Biochemist: The target is an HTH cro/C1-type domain-containing protein from unclassified Sporosarcina, a family whose helix-turn-helix domains typically bind DNA. The chemical problem is a mixed surface: a small, mostly helical domain shows greasy side chains close to acidic and polar ones. A binder has to bury the first without stranding the second.
Target sequence: MDIGKFLRQCRKDHGMKQEELAFALNINQSDVSKIERGEKYPALDIFRNWTVQTQAIDLGIAFLYGTEILNTLPDIINTMSTMVAGIIHLF
The binder is a nanobody, numbered sequentially along the chain shown.
Starting binder sequence: EVQLVESGGGLVQAGGSLRLSCVASGIITDGYRLAWYRQPPGNERDWVATIVGSYILYADSVKGRFTVSRDNAKNTLYLQMNSLEPEDTATYYCWDRNRNIWGQGTLVTVSS

The two are predicted to dock like this:
């Protein structure tokens, strides 16, 4: 699995331009482009922040550690929705 | 309210093929994270495949045998299942992660 291809898809799915993501990651747009084309490997902190900025932490975990999280993803999402609803009721 | 309806399940012999469809009542564009899950009888739900835009992931147990595709004009997600094995017997569900909605499922039974 190509890390650059994965990260590019995360950005495109979130609707971010390369320059917008570069600003969010505090790196040059050329670095974003090189990482996406596989010409440069991202440091671990850049990879992590990339998945945070593109709201793809779950996919990033699946990429690094295997797809096992995808078995439980629906349950995780349901738990988060319940917690948000509960918090609203407290206020 | 968007609903998902699966179809195409049935009884098939081992080695056979089936194509499942999941029709959405609302728009599903390339930005939607769509997935196929399955629940074998008496067992927990298993992840099968995910599609987001052109990016597709498959569970190791189905890789090379199953193919996911989507037709955005028809709001339809497909699962082409080839070289079916008895272990593929399950109720198959489509899931729209963005909306967190599920279809009602379609049963696939693979006989030996």
């Amino acid at each position: 699995m190509d890390i650059g291809k994965f990260l590019r898809q995360c950005r495109k799915d979130h609707g971010m331009k390369q320059e917008e993501l570069a600003f969010a990651l505090n790196i040059n747009q050329s670095d974003v482009s090189k990482i996406e084309r596989g010409e440069k490997y991202p440091a671990l902190d850049i990879f992590r922040n990339w998945t945070v900025q593109t709201q793809a932490i779950d996919l990033g975990i699946a990429f690094l550690y295997g797809t096992e999280i995808l078995n439980t993803l629906p349950d995780i999402i349901n738990t988060m929705s319940t917690m948000v609803a509960g918090i609203i009721h407290l206020f | 309210e968007v609903q998902l309806v699966e179809s195409g399940g049935g009884l098939v012999q081992a080695g056979g093929s089936l194509r499942l469809s999941c029709v959405a009542s609302g728009i599903i564009t390339d930005g939607y994270r769509l997935a196929w899950y399955r629940q074998p009888p008496g067992n927990e739900r298993d992840w099968v495949a995910t599609i987001v835009g052109s990016y597709i992931l498959y569970a190791d147990s189905v890789k090379g045998r199953f193919t996911v595709s989507r037709d955005n004009a028809k709001n339809t997600l497909y699962l082409q299942m080839n070289s079916l094995e008895p272990e593929d017997t399950a109720t198959y569900y489509c899931w729209d992660r963005n909306r967190n909605i599920w279809g009602q499922g379609t049963l696939v039974t693979v006989s030996s």

Structural biologist: One caution applies throughout: the structures are computed, not measured, and each effect we discuss rests on an interface score from a structure prediction model. Whether any of these designs really binds is unknown.

Biochemist: Start with a double mutant, L57S in CDR2 plus R97H in CDR3. Upgrade or downgrade?

Structural biologist: A downgrade, by prediction, so the parent sequence is unchanged. L57S replaces a greasy side chain with a small polar one, and R97H gives up a full positive charge for a ring that is mostly neutral. Neither the parent nor the mutant has a trustworthy docked arrangement, so no contact explains the loss, and the two swaps can't be separated.

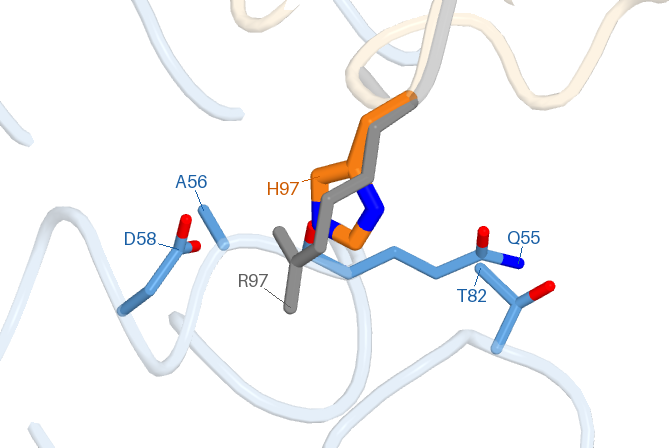
Close-up of R97H, with the old binder laid onto the new pose, near target residues Q55, A56, D58 and T82; the old side chain is gray, the new one orange and the target's residues blue. The close-ups each come from a single predicted structure, whose polar contacts are dashed; the description keeps to bonds found in a majority of the models.

Biochemist: Next, Y55Q in CDR2, an aromatic ring exchanged for an uncharged amide. Is the binder improved?

Structural biologist: It appears not; predicted binding is about the same, and the parent sequence stays. The model still can't place either version reliably on the target, so what residue 55 touches, before or after, is an open question.

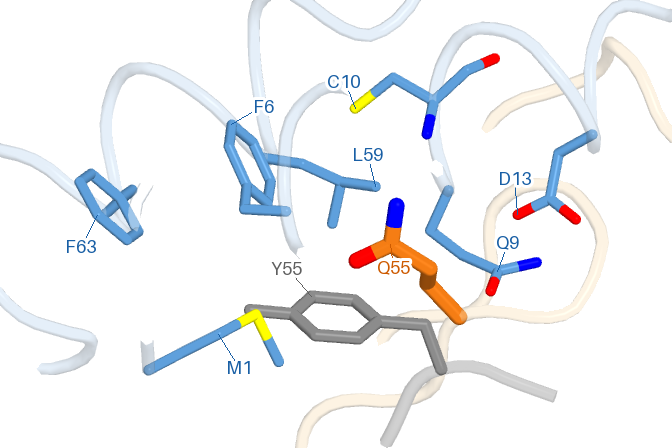
Close-up of Y55Q with target residues M1, F6, Q9, C10, D13, L59 and F63.

Biochemist: At the same position, Y55K brings a long, positively charged chain. Is it likely to hurt the interaction?

Structural biologist: Yes, it likely does; the mutant is predicted to be worse than the parent, which is kept. A lysine might be expected to like a surface with acidic residues, but that isn't borne out here. With no dependable pose on either side of the swap, the contacts can't say why.

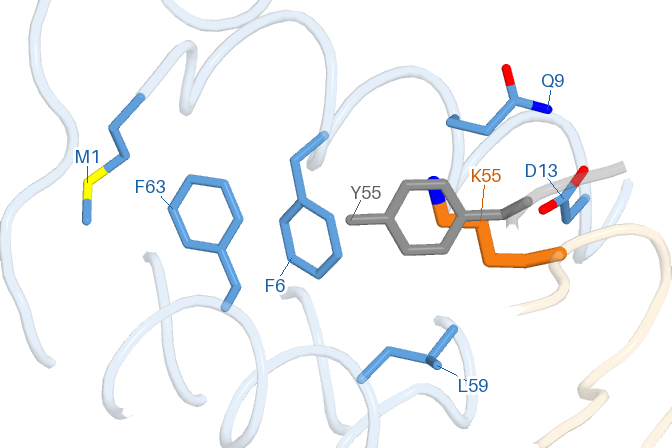
Close-up of Y55K with target residues M1, F6, Q9, D13, L59 and F63.

Biochemist: Moving to CDR1, R33F trades a charged, flexible chain for a flat aromatic one. Upgrade or downgrade?

Structural biologist: An upgrade in the predictions, and F33 joins the parent sequence. The arginine had no reliable placement. The phenylalanine has one, resting against the target's D58 and L73. My inference is that a greasy ring suits L73 better than a charged chain does.

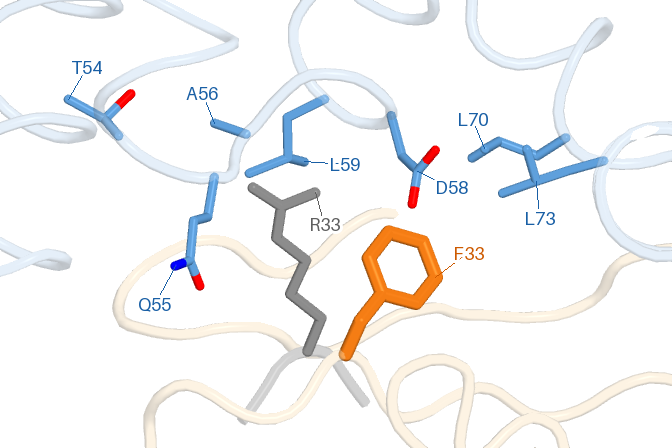
Close-up of R33F with target residues T54, Q55, A56, D58, L59, L70 and L73.

Biochemist: Also in CDR1, G31M adds a long, greasy side chain where there was none. Does it improve this new parent?

Structural biologist: It appears not; binding is predicted to worsen, and G31 is retained. Neither the glycine nor the methionine holds a steady contact with the target, so the contacts leave the drop unexplained.

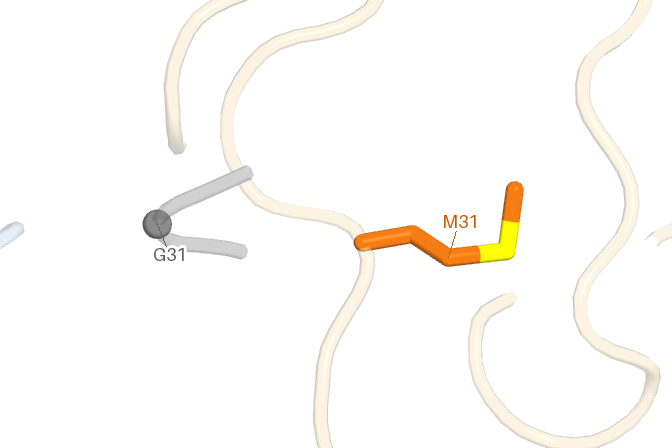
Close-up of G31M, with the old binder laid onto the new pose; no target residue is close enough to be drawn.

Biochemist: Now G31M again, this time together with V52H in CDR2. Is the pair likely to hurt the interaction?

Structural biologist: No, it should actually help; the pair is predicted to be better, and both swaps enter the parent sequence. V52 simply lay against the target's L59. H52 keeps that contact, adds A56, and its side chain hydrogen-bonds to the backbone of Q55. M31 now lies against D13 and Q55. Since G31M alone was predicted to be worse, the gain seems to need H52, perhaps because its polar ring can both pack and hydrogen-bond. V52H by itself is untested, so the two may depend on each other.

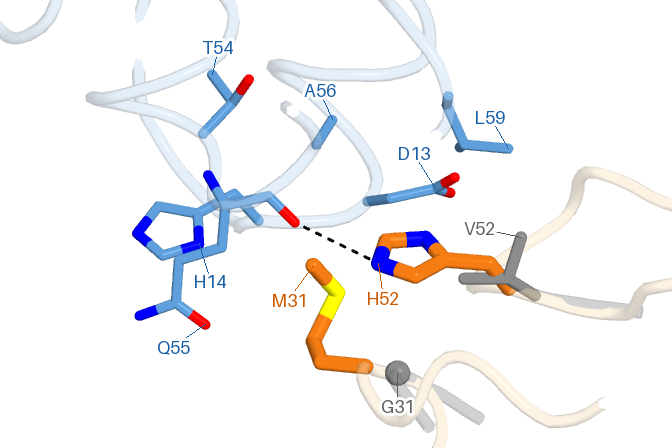
Close-up of V52H and G31M with target residues D13, H14, T54, Q55, A56 and L59.

Biochemist: In CDR3, N100L replaces a polar amide with a greasy chain of similar size. Upgrade or downgrade?

Structural biologist: A downgrade, and a large one by prediction; N100 stays. The asparagine hydrogen-bonds to the target's N78, whereas the leucine lies against I77 instead. Leucine's side chain can't hydrogen-bond, which plausibly costs something here. Other contacts shift too: M31 leaves D13, F33 leaves L73, and Y55 exchanges its hydrogen bond to the backbone of F6 for new contacts with M1 and D13.

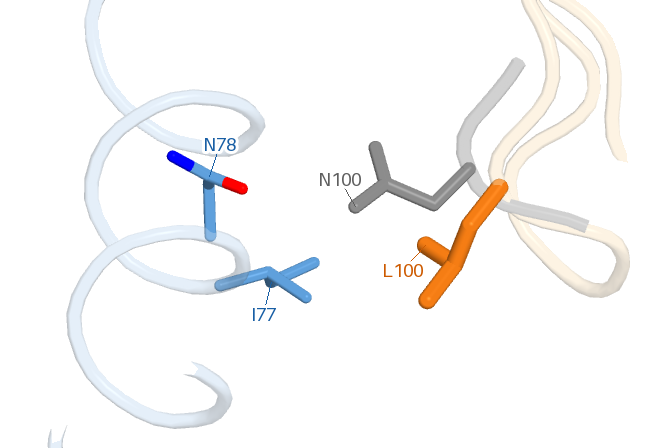
Close-up of N100L with target residues I77 and N78.

Biochemist: Back in CDR2, S54K exchanges a small hydroxyl for a long, charged chain. Is the binder improved?

Structural biologist: It appears not; predicted binding gets worse, and the parent sequence keeps S54. That serine's side chain hydrogen-bonds to the target's Q9 and D13, and its backbone also bonds to D13. With lysine only the backbone bond remains, and no salt bridge to D13 appears. The likely reason is size: the long chain doesn't reproduce the compact serine's contacts. M31 also loses D13, and Y55 its bond to F6.

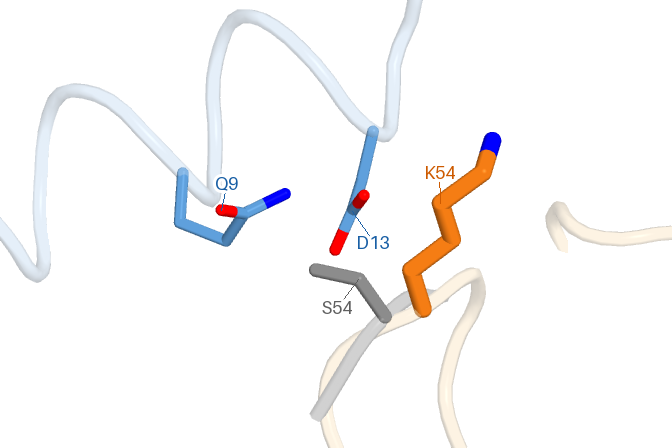
Close-up of S54K with target residues Q9 and D13.

Biochemist: Then a CDR2 pair, G53S with L57V, each a modest change in size. Likely to hurt?

Structural biologist: Yes, it likely hurts a great deal; the mutant is predicted to be far worse and is dropped. In the parent, G53 only grazes D13, and L57 has light contact with L59, A62, T67 and L70. With the pair in place, the model no longer finds a dependable pose. Those slight contacts hardly account for so large a fall, and neither swap can be singled out.

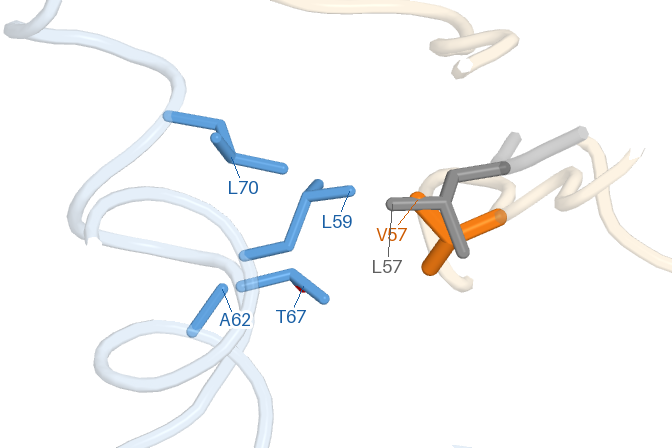
Close-up of L57V with target residues L59, A62, T67 and L70.

Biochemist: Another CDR2 pair: S54V, which removes a hydroxyl, and L57S, which adds one. Upgrade or downgrade?

Structural biologist: A steep downgrade in the predictions, so the parent sequence stands. The reliable pose disappears again. Valine's side chain can't make the hydrogen bonds that S54 makes to Q9 and D13, which may be part of it. L57S also gives up greasy surface, though, and the blame can't be divided.

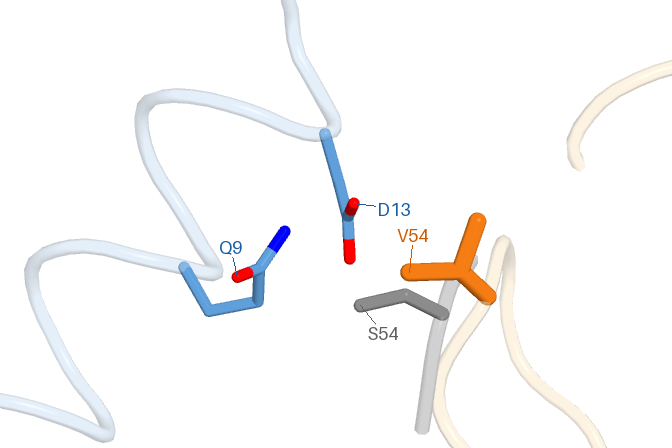
Close-up of S54V, with the variant laid onto the earlier design's pose, near target residues Q9 and D13.

Biochemist: How about M31I in CDR1 with Y55P in CDR2? Does that pair improve the binder?

Structural biologist: It appears not; predicted binding is far worse, and neither swap is kept. In the parent, M31 lies against D13 and Q55. Y55 packs against the target's F6, Q9 and L59, and its side chain hydrogen-bonds to the backbone of F6. The mutant has no trustworthy pose. Proline has neither the ring nor the hydroxyl of tyrosine, a plausible cause, but M31I changed at the same time.

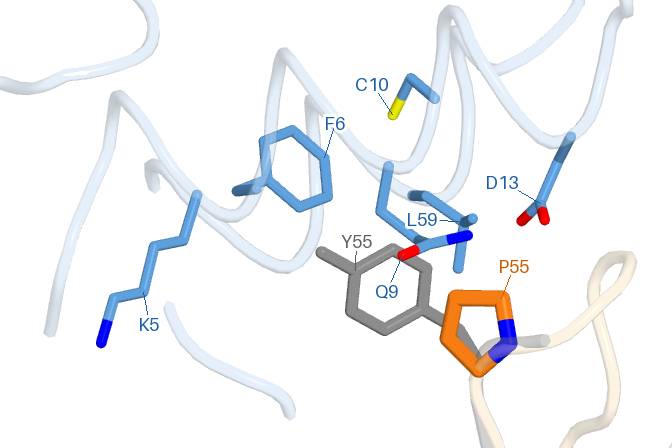
Close-up of Y55P, with the variant laid onto the earlier design's pose, near target residues K5, F6, Q9, C10, D13 and L59.

Biochemist: Y55E alone, then: a negative charge in place of the ring. Is it likely to hurt the interaction?

Structural biologist: Yes, and badly, according to the predictions; Y55 remains in the parent sequence. The packing on F6, Q9 and L59 goes, as does the bond to F6, and the glutamate ends up near D13. Two negative charges close together should repel, which probably explains much of it. M31 and F33 also lose their contacts with D13 and L73.

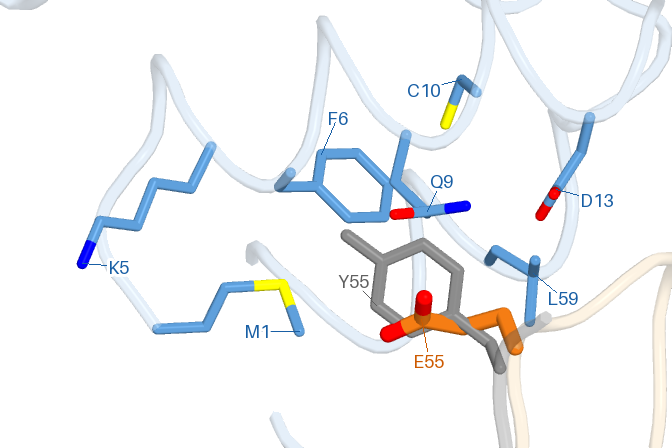
Close-up of Y55E with target residues M1, K5, F6, Q9, C10, D13 and L59.

Biochemist: In CDR3, R97Y gives up a positive charge for an aromatic ring. Upgrade or downgrade?

Structural biologist: A downgrade, predicted to be large, so R97 stays. The arginine forms a salt bridge with the target's D58 and packs against I77. The tyrosine keeps I77 and adds L73, but an uncharged ring can't replace the salt bridge. H52 picks up a hydrogen bond to D58, yet F33 loses both D58 and L73, and M31 loses D13.

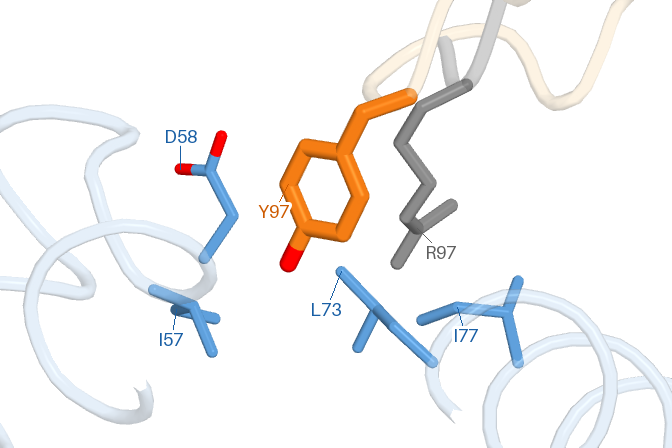
Close-up of R97Y with target residues I57, D58, L73 and I77.

Biochemist: In CDR2, take S54T with Y55N: one keeps its hydroxyl and gains a methyl, the other turns a ring into a small amide. Is that an improvement?

Structural biologist: It appears not; the pair is predicted to be far worse, and the parent sequence is unaltered. T54 still bonds to D13 through both side chain and backbone, but loses Q9. N55 still touches F6, Q9 and L59 without the bond to F6's backbone. Y32 gains D13, while M31 loses D13, F33 loses L73 and N100 loses N78. The smaller, more polar N55 may fill the greasy site poorly, though the pairing leaves that unproven.

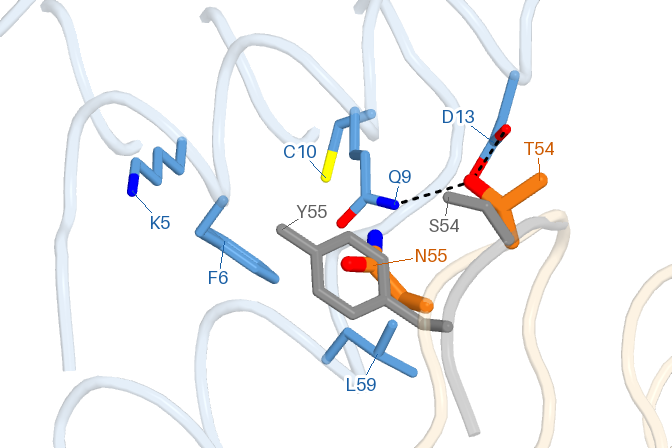
Close-up of Y55N and S54T with target residues K5, F6, Q9, C10, D13 and L59.

Biochemist: R97K keeps the positive charge in CDR3 but changes the group that carries it. Likely to hurt?

Structural biologist: Yes, likely by a lot; the computed ranking puts it far below the parent, which keeps R97. Lysine preserves the salt bridge with D58 and packs on D58 and L73, but gives up I77. Charge alone therefore seems insufficient. Tyrosine kept I77 without the charge, lysine the charge without I77, and only arginine does both. M31's contact with D13 and H52's bond to Q55 also vanish.

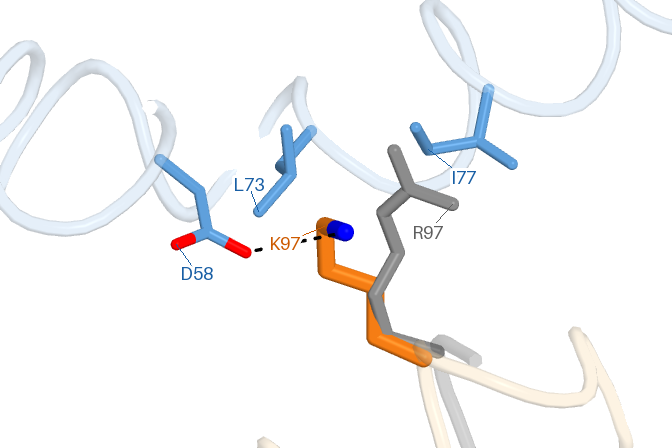
Close-up of R97K with target residues D58, L73 and I77.

Biochemist: Back to position 55 with Y55D, a short acidic side chain. Upgrade or downgrade?

Structural biologist: A downgrade, again predicted to be large; the tyrosine stays. All of Y55's contacts with F6, Q9 and L59 go, along with any dependable pose. A small, charged side chain is a poor match for F6 and L59, and D13 nearby probably makes a negative charge less welcome still.

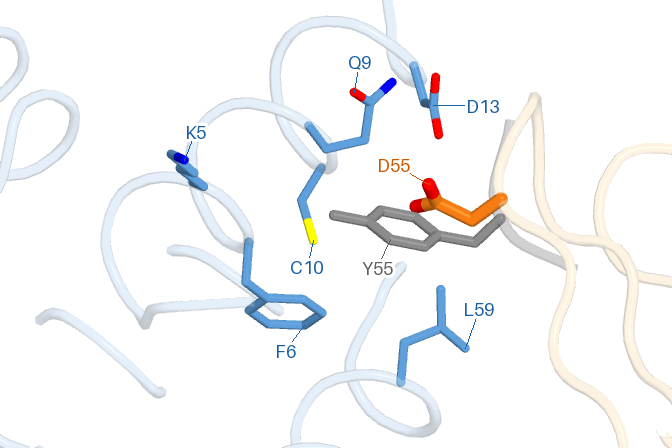
Close-up of Y55D with target residues K5, F6, Q9, C10, D13 and L59.

Biochemist: Y55F removes only the hydroxyl and leaves the ring. Does it improve the binder?

Structural biologist: It appears so, and by a wide margin in the predictions; F55 enters the parent sequence. The hydrogen bond to F6's backbone is lost, but the ring still packs on F6, Q9 and L59 and now reaches C10. S54 also gains a backbone hydrogen bond to Q9. The inference is that a wholly greasy ring suits this patch better than one carrying a polar group.

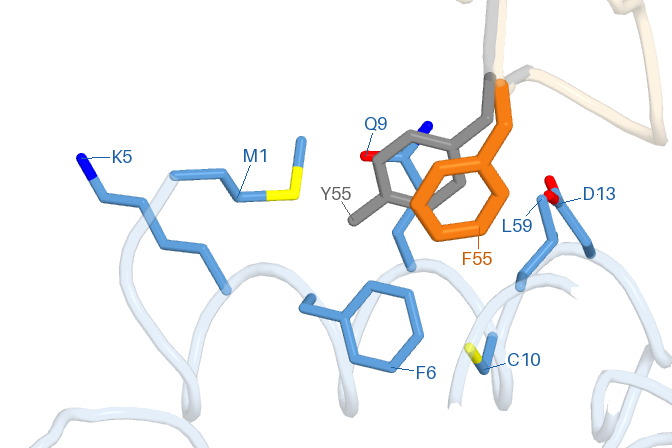
Close-up of Y55F with target residues M1, K5, F6, Q9, C10, D13 and L59.

Biochemist: Now F55M in CDR2 with N100H in CDR3: a ring becomes a flexible chain, and an amide becomes a ring. Likely to hurt?

Structural biologist: Yes, it likely hurts badly; the pair is predicted to be far worse, and F55 and N100 remain. Oddly, both new residues keep the old contacts: M55 with F6, Q9, C10 and L59, and H100 with I77. H52 gains A56, while M31 loses D13 and S54 its backbone bond to Q9. Those shifts hardly explain so large a drop, and the swaps can't be told apart.

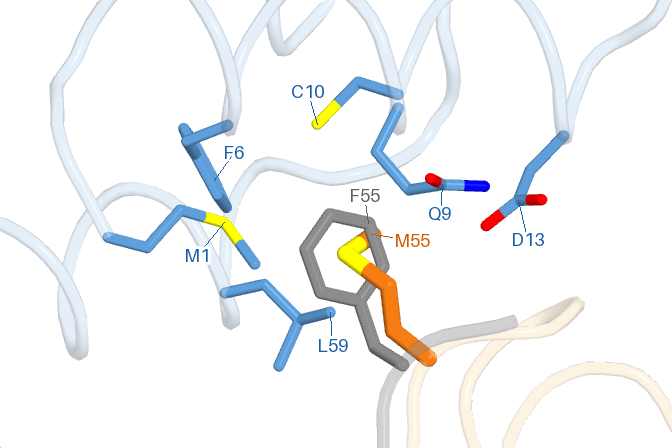
Close-up of F55M with target residues M1, F6, Q9, C10, D13 and L59.

Biochemist: And S54F, placing a large ring beside F55. Upgrade or downgrade?

Structural biologist: A downgrade, and a severe one as modelled, so S54 is kept. Phenylalanine retains the backbone bonds to Q9 and D13 and packs on Q9, but its side chain can't make serine's hydrogen bonds to those two residues. That loss is the likeliest reason. M31 also comes away from D13.

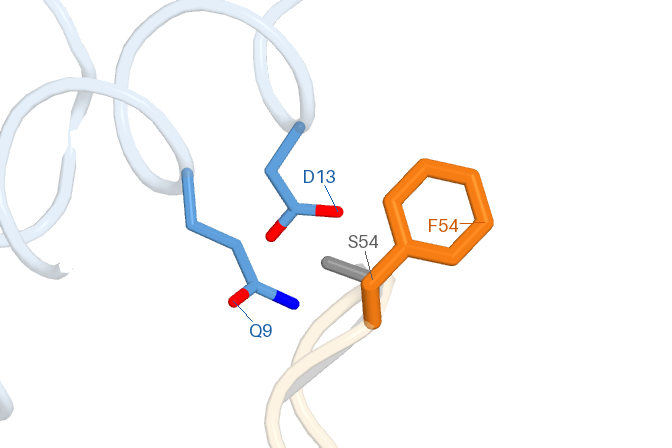
Close-up of S54F with target residues Q9 and D13.

Biochemist: Which sequence stands as the overall best?

Structural biologist: The parent carrying R33F, G31M, V52H and Y55F, predicted to be far better than the starting binder and now with a confident modelled interface.
Final binder sequence: EVQLVESGGGLVQAGGSLRLSCVASGIITDMYFLAWYRQPPGNERDWVATIHGSFILYADSVKGRFTVSRDNAKNTLYLQMNSLEPEDTATYYCWDRNRNIWGQGTLVTVSS

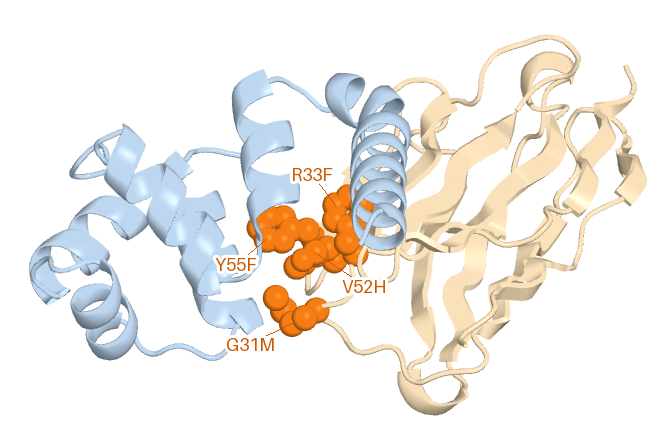
The whole final complex, with the target in pale blue, the binder in pale orange and the side chains that differ from the start as orange spheres.

Biochemist: So what does this target want from a binder?

Structural biologist: The predictions favor greasy aromatic rings over its greasy patches, with a few exact polar contacts between them. Position 55 wants phenylalanine against F6, Q9, C10 and L59. Tyrosine is second best, and acids there look especially poor. Position 33 favors phenylalanine over arginine, against D58 and L73.

Biochemist: And the polar positions?

Structural biologist: Position 54 wants a small side chain that hydrogen-bonds to Q9 and D13. Serine does this, while lysine and phenylalanine fall short; valine and threonine also fared badly, but only alongside other swaps. Position 97 wants arginine, for its salt bridge with D58 and its packing on I77. H52 and M31 are best kept together, since methionine alone was predicted to be worse. N100 is favored over leucine, though its own contact moves between N78 and I77.

Biochemist: What about the residues nobody has swapped?

Structural biologist: W95, W102, W47 and Y37 line the greasy stretch from T67 to I77, with Y37 also hydrogen-bonding to the backbone of L70. They look worth keeping, but that is untested. Changes at G53 and L57 came only in losing pairs, so caution there is reasonable rather than established. Above all, avoid putting negative charge near D13, or giving up serine's hydrogen bonds for bulk.